Researcher: The target is a bacterial acylphosphatase: MKAVKLTISGKVQGVGYRRWFAQYAVALGLKGYVMNLDSDAVEALLLGDDGMVAELVNRAKVGPTHAVVTDVVIVELASEQQTFTDFQIRRE

The starting design is a 63-residue minibinder: GPPPPPDEPEDLAGLGLSDREINIRMLAEAVARYRRAKKKDPKSKMVKILFKLIKRLMAIMAA

A model of the two together, with the target as the first chain:
Amino acid sequence: MKAVKLTISGKVQGVGYRRWFAQYAVALGLKGYVMNLDSDAVEALLLGDDGMVAELVNRAKVGPTHAVVTDVVIVELASEQQTFTDFQIRRE
Amino acid sequence: GPPPPPDEPEDLAGLGLSDREINIRMLAEAVARYRRAKKKDPKSKMVKILFKLIKRLMAIMAA
Repeated sequence: MKAVKLTISGKVQGVGYRRWFAQYAVALGLKGYVMNLDSDAVEALLLGDDGMVAELVNRAKVGPTHAVVTDVVIVELASEQQTFTDFQIRRE
Repeated sequence: GPPPPPDEPEDLAGLGLSDREINIRMLAEAVARYRRAKKKDPKSKMVKILFKLIKRLMAIMAA
């Protein structure tokens, strides 16, 4: 099990990034959330299998067709301290 | 003036993509990546991950 928090910068709001990210996370069996920040950035938390987390982290650097990702900041978290049962697009 | 933008994340999908269309595109890309990875090294972690991704996407879309 691995837990990471991502801060994703670039043209990532208004381009379907959160929906794309959530669909990918669900398909990989990952838990956590994705949300827009007050800035132009997107924040996500991933909890799950090490390989599946790594895969989505790598895809997050690409995004959907209309996104332009300029930076992804990755912070590892203690997976045993995360208690998510699903993956949500969070509003706050 | 128009109402303020909704705070729903999917309201930004004004690109016309439904969840099903997103999954279809994701599946097509996963299959292409799977075929390339399998040709390079059929026992790689990438092949295993992409196979699981493909299976899950197919199951989601069948529901």

Where do they meet?

Modeller: The binder's two helices lie across a target helix carrying Arg19, Trp20, Gln23, Tyr24, Ala27 and Leu28, and a second carrying Met52, Glu55 and Arg59. Its N-terminal loop reaches the target's Val15, His66 and Arg91. All structures and outcomes here are predicted, not measured.

Researcher: Taking this binder as the baseline, what does L17Y do? Its loop residue Leu17 has no stable target contact.

Modeller: The predicted effect is neutral. Tyr17 rests against the target's His66, but this peripheral contact seems to add little. The baseline stays.

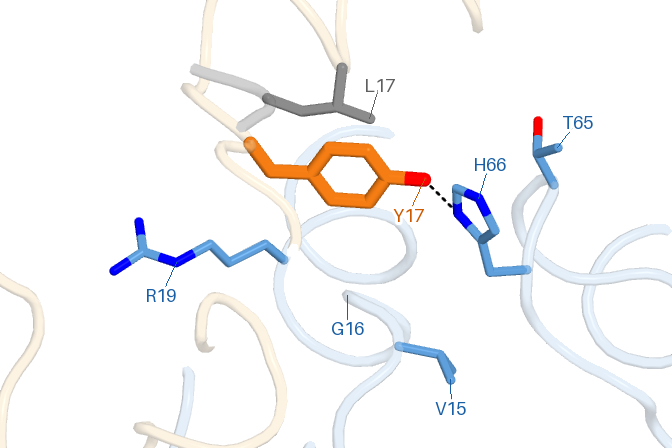
L17Y beside target Val15, Arg19 and His66, with the old side chain gray, the new one orange and target residues blue. Each close-up shows one of several predicted models, with close polar atoms joined by dashes; only those that persist from model to model count as bonds in the text.

Researcher: And E10W? Glu10, in the same loop, lies against the target's Arg19.

Modeller: That is a predicted loss, so it is dropped. Trp10 touches target Arg19 and Ile89, while binder Asp7 stops packing against target Arg91. Removing a negative charge near these arginines may cost more than the ring adds.

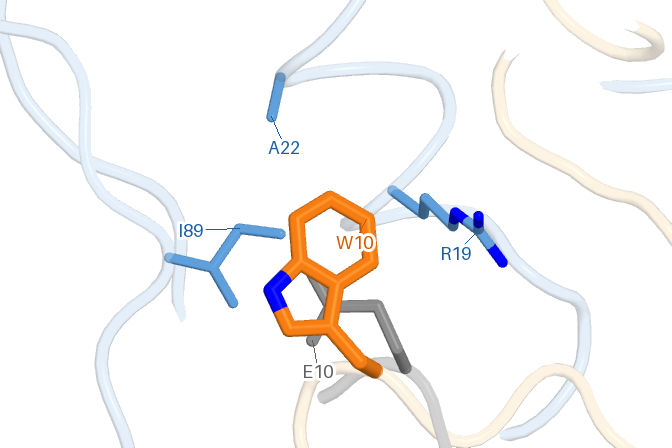
E10W with target Arg19, Ala22 and Ile89.

Researcher: What about L17V, shortening that unengaged loop leucine?

Modeller: It is predicted to be tolerated, with no gain to keep. Val17 makes a backbone hydrogen bond to target Arg19, but binder Leu15 leaves target Val15 and His66. The changes may offset each other.

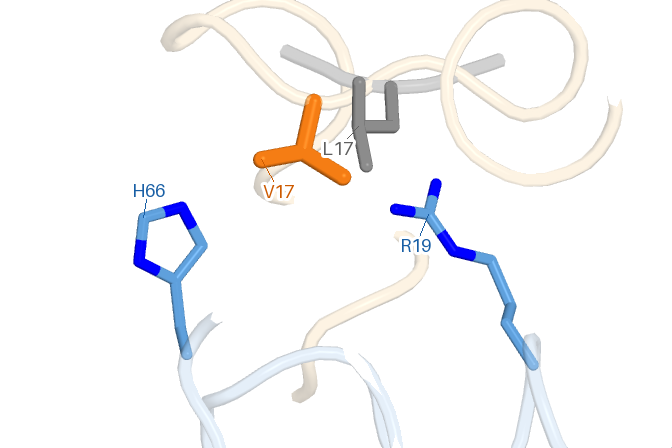
L17V with target Arg19 and His66.

Researcher: Take P9D, L12E, M26I and L53F together. Loop residues Pro9 and Leu12 graze target Arg18 and Gly16, respectively. Met26, in helix 1, touches target Trp20, Gln23 and Tyr24, and Leu53, in helix 2, meets Tyr24, Ala27 and Leu28.

Modeller: This design ranks about level, and the baseline stands. Both new acids form salt bridges with target Arg18, and Asp9 also pairs with Arg91. Phe53 keeps leucine's partners, while Ile26 keeps Trp20 and Tyr24. Binder Asp7 and Asp19 lose some packing. Exposed salt bridges often yield little, since water competes for the charges.

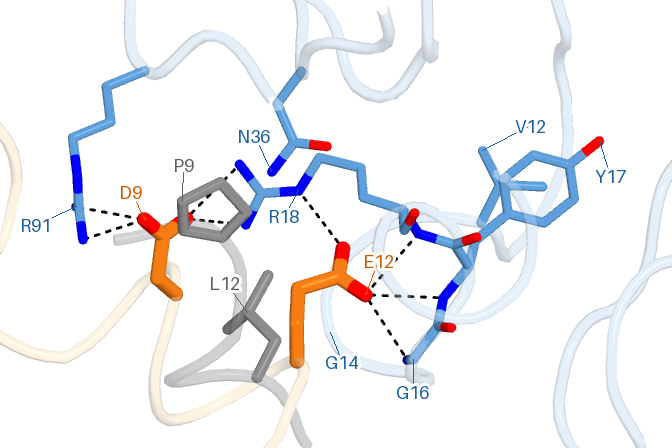
L12E and P9D near target Gly16, Arg18 and Arg91.

Researcher: How does I22E fare? Ile22, in helix 1, nestles against target Arg19, Trp20 and Gln23.

Modeller: It is predicted to impair binding and is set aside. No reliable pose emerges. Despite the nearby arginine, this spot probably needs a nonpolar side chain, as burying a carboxylate against tryptophan is costly.

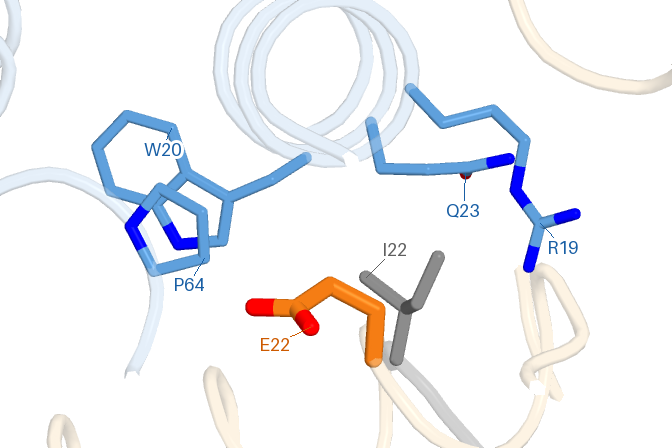
I22E overlaid on the baseline pose, with target Arg19, Trp20 and Gln23.

Researcher: And E29S with I49M? Glu29, in helix 1, forms a salt bridge with target Arg59. Ile49, in helix 2, sits against target Gly51, Met52 and Glu55.

Modeller: The pair brings a large predicted loss and is discarded. The binder's placement becomes uncertain. Serine cannot supply the charge, and flexible methionine may fit less snugly than isoleucine, but their effects cannot be separated.

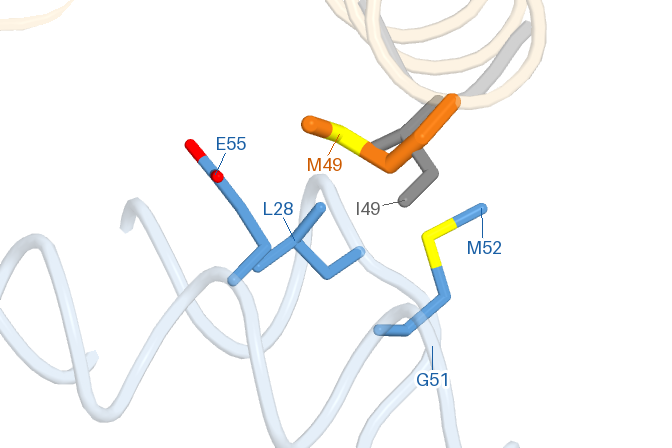
I49M with target Leu28, Gly51, Met52 and Glu55.

Researcher: What of L15F and D19S? Loop residue Leu15 touches target Val15 and His66. Asp19, in helix 1, pairs with target Arg19 and hydrogen-bonds to Gln23.

Modeller: The design ranks worse, leaving the baseline unchanged. Its pose is too uncertain to read. Losing the salt bridge could be responsible, as could crowding by the phenyl ring.

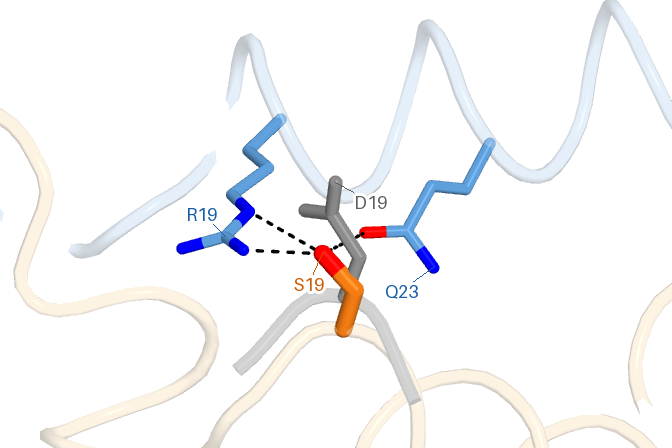
D19S with target Arg19 and Gln23.

Researcher: Consider E10H, D19A, R25Q and L53I. Glu10 and Asp19 both meet target Arg19, Arg25 in helix 1 brushes target Thr65, and Leu53 covers target Tyr24, Ala27 and Leu28.

Modeller: The predicted effect is strongly negative, so none is kept. There is no dependable pose. Acids near target Arg19 disappear, and isoleucine branches closer to the backbone than leucine, which may spoil the packing. No single edit can be blamed.

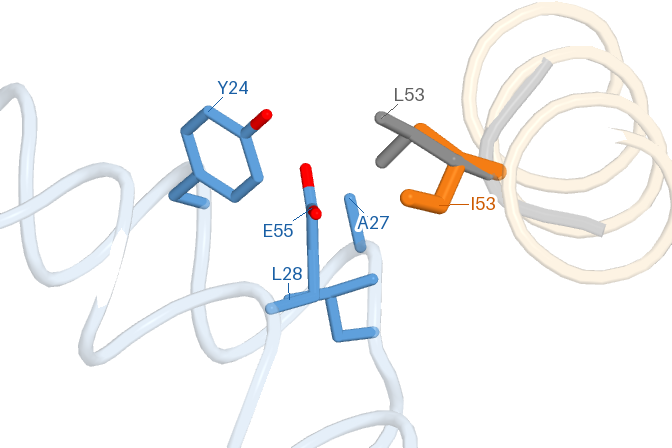
L53I overlaid on the baseline pose, with target Tyr24, Ala27 and Leu28.

Researcher: How about E29A with R56E? Glu29 pairs with target Arg59, and Arg56, in helix 2, leans on target Ala27.

Modeller: Together they are predicted to be very damaging, and the baseline holds. The complex has no clear arrangement. Alanine removes the salt bridge, while glutamate may be repelled by backbone carbonyls where the target helix ends. Either could matter.

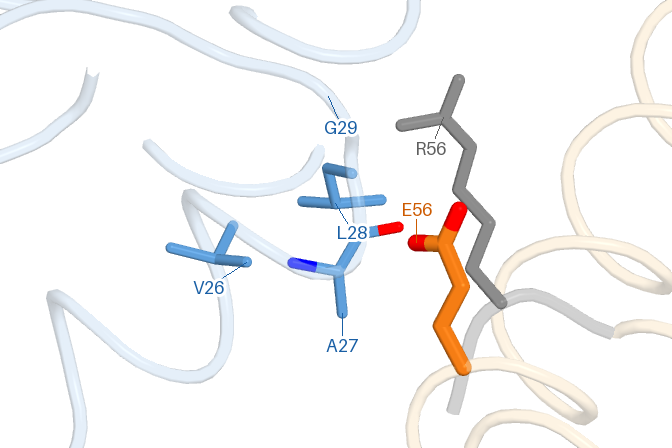
R56E with target Val26, Ala27, Leu28 and Gly29.

Researcher: And L12D, S18W, M26W and I49Y? In the loop, Leu12 skims target Gly16 and Ser18 has no lasting partner. Met26 contacts target Trp20, Gln23 and Tyr24, and Ile49 contacts Gly51, Met52 and Glu55.

Modeller: This design ranks far worse and is dropped. It finds no trustworthy pose. Large rings at the already packed positions 26 and 49 may force the helices off the target, though the loop edits could contribute.

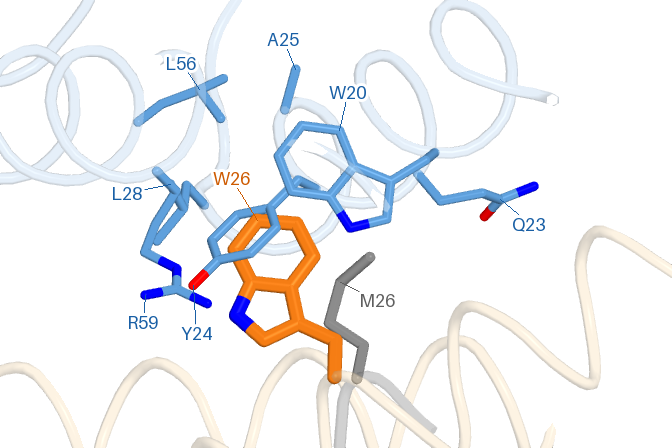
M26W overlaid on the baseline pose, with target Trp20, Gln23 and Tyr24.

Researcher: What does L53M do alone? Leu53 lies on target Tyr24, Ala27 and Leu28.

Modeller: It gives a predicted gain and becomes the baseline. Met53 keeps the same partners, and binder Arg56 now also touches target Gly29. An unbranched, flexible chain may settle better on this nonpolar patch.

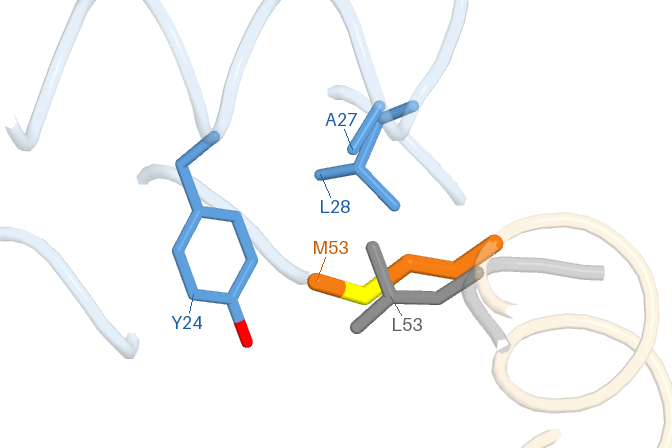
L53M with target Tyr24, Ala27 and Leu28.

Researcher: What about N23Q and A30N, both in helix 1? Binder Asn23 only just reaches target Gln23, and Ala30 has no stable contact.

Modeller: They are predicted to improve binding, and both join the baseline. The binder's longer Gln23 packs against and hydrogen-bonds to the target's Gln23, while Asn30 hydrogen-bonds to target Tyr24. These bonds plausibly outweigh packing lost at binder Asp11 and Arg56, though the credit cannot be divided.

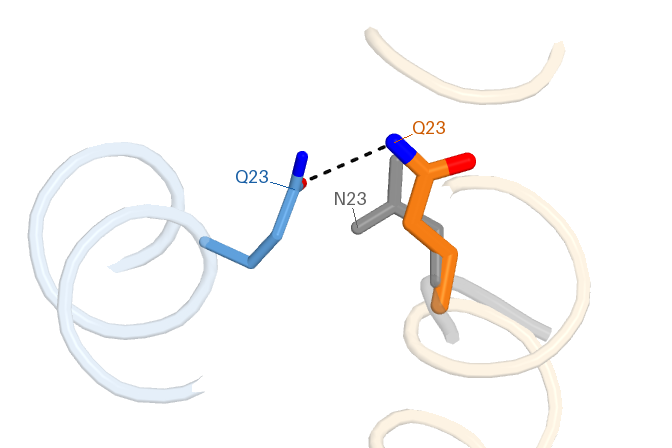
Binder edit N23Q opposite target Gln23.

Researcher: Suppose Q23N and M53L restore the original residues, leaving Asn30. Binder Gln23 bonds to target Gln23, and Met53 covers target Tyr24, Ala27 and Leu28.

Modeller: That is a large predicted loss, so Gln23 and Met53 stay. Asn23 falls short of the hydrogen bond. Leu53 keeps the same partners, but binder Arg56 loses target Gly29 and a hydrogen bond to the Ala27 backbone. Asn30 apparently cannot sustain the gains alone.

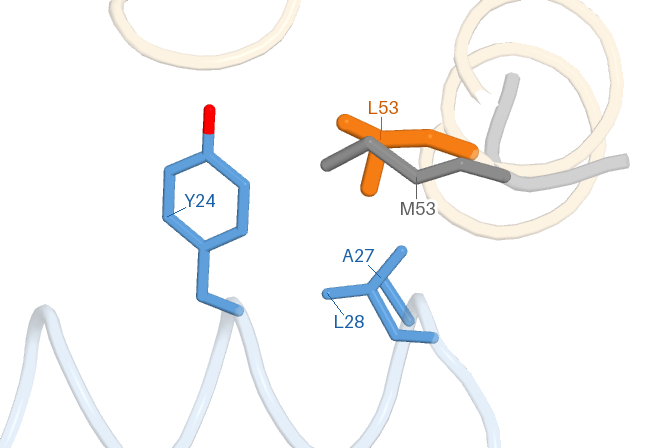
M53L with target Tyr24, Ala27 and Leu28.

Researcher: And D7N? In the current baseline, loop residue Asp7 hardly touches target Arg91.

Modeller: The predicted effect is negligible, and the baseline is unchanged. Asn7 has no steady partner, suggesting this charge matters little. The salt bridge from binder Glu29 to target Arg59 also disappears, so it may be dispensable here.

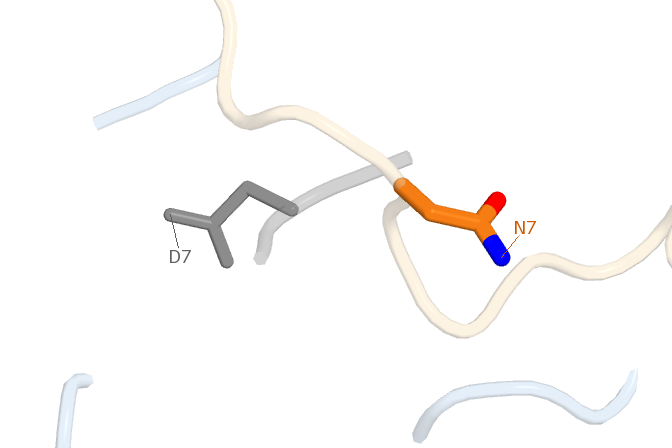
D7N with the old binder overlaid on the new pose, and no target residue close enough to draw.

Researcher: Take P9M, D19M, M53I and R56K. Pro9 is unengaged, Asp19 pairs with target Arg19, and Met53 covers target Tyr24, Ala27 and Leu28. Arg56 touches target Ala27 and Gly29 and bonds to the Ala27 backbone.

Modeller: The set is predicted to impair binding severely and is discarded. The pose is unresolved. Losing Asp19 and placing isoleucine at 53 both recur from earlier losses, and lysine offers fewer hydrogen-bonding options than arginine, but these remain suspects only.

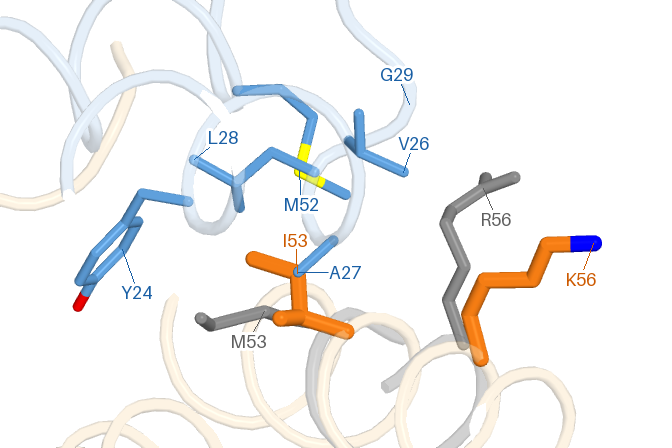
R56K and M53I overlaid on the baseline pose, with target Tyr24, Ala27, Leu28 and Gly29.

Researcher: How do L12E, M26I, A37L and M46Q fare? Leu12 and helix 1's Ala37 have no steady contacts. Met26 now touches target Gln23 and Tyr24, and Met46, in helix 2, grazes target Glu55.

Modeller: The combination is predicted to be advantageous and becomes the baseline. Ile26 adds packing against target Trp20, and Gln46 hydrogen-bonds to target Glu55. Glu12 only brushes target Arg19, and Leu37 stays unengaged. The new contacts are plausible causes, but L12E and M26I also appeared in a neutral design, so context may matter.

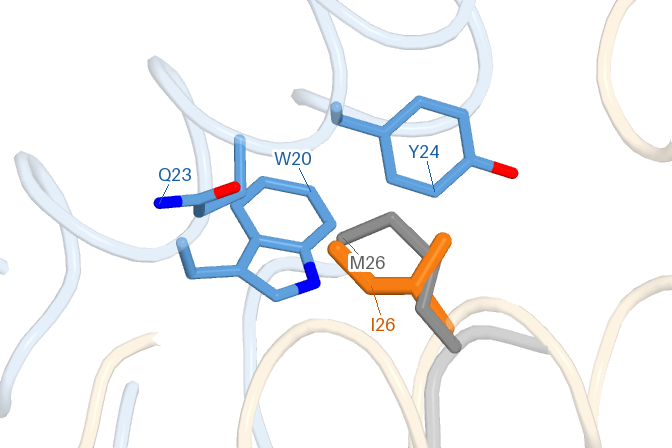
M26I with target Trp20, Gln23 and Tyr24.

Researcher: Which design is best overall?

Modeller: That one, carrying L12E, N23Q, M26I, A30N, A37L, M46Q and L53M. It ranks far better than the start, with a confidently predicted interface: GPPPPPDEPEDEAGLGLSDREIQIRILAENVARYRRLKKKDPKSKQVKILFKMIKRLMAIMAA

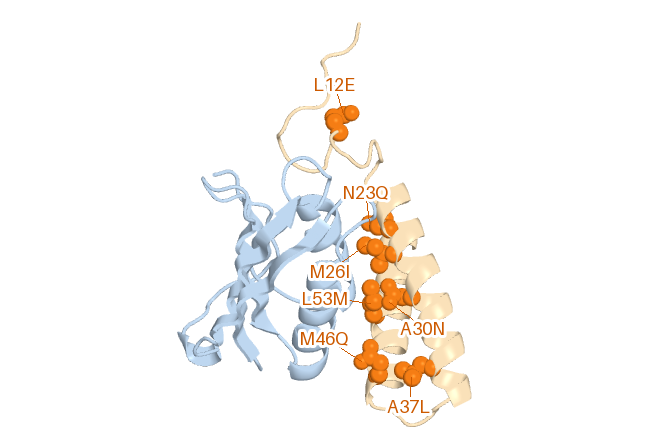
The whole final complex, with the target pale blue, the binder pale orange and side chains that differ from the start as orange spheres.

Researcher: So what does this target want from a binder?

Modeller: The predictions favor moderately sized nonpolar side chains at the center: binder Ile22 and Ile26 over the target's Arg19, Trp20, Gln23 and Tyr24, Met53 on Tyr24, Ala27 and Leu28, and Ile49 against Met52. Positions 22 and 53 have single-edit evidence.

Around that core, they favor polar groups that reach a partner: binder Gln23 to target Gln23, Asn30 to Tyr24, Gln46 to Glu55, and Asp19 to Arg19. Binder Arg56 is retained at the target helix's end, and Arg33, never varied, bridges target Tyr24 and Glu55. Extra loop contacts bring little predicted benefit.

They argue against glutamate at binder position 22 and tryptophan at 10. More tentatively, since these edits came in groups, they disfavor large rings at 26 and 49, isoleucine at 53, and replacing Asp19, Glu29 or Arg56.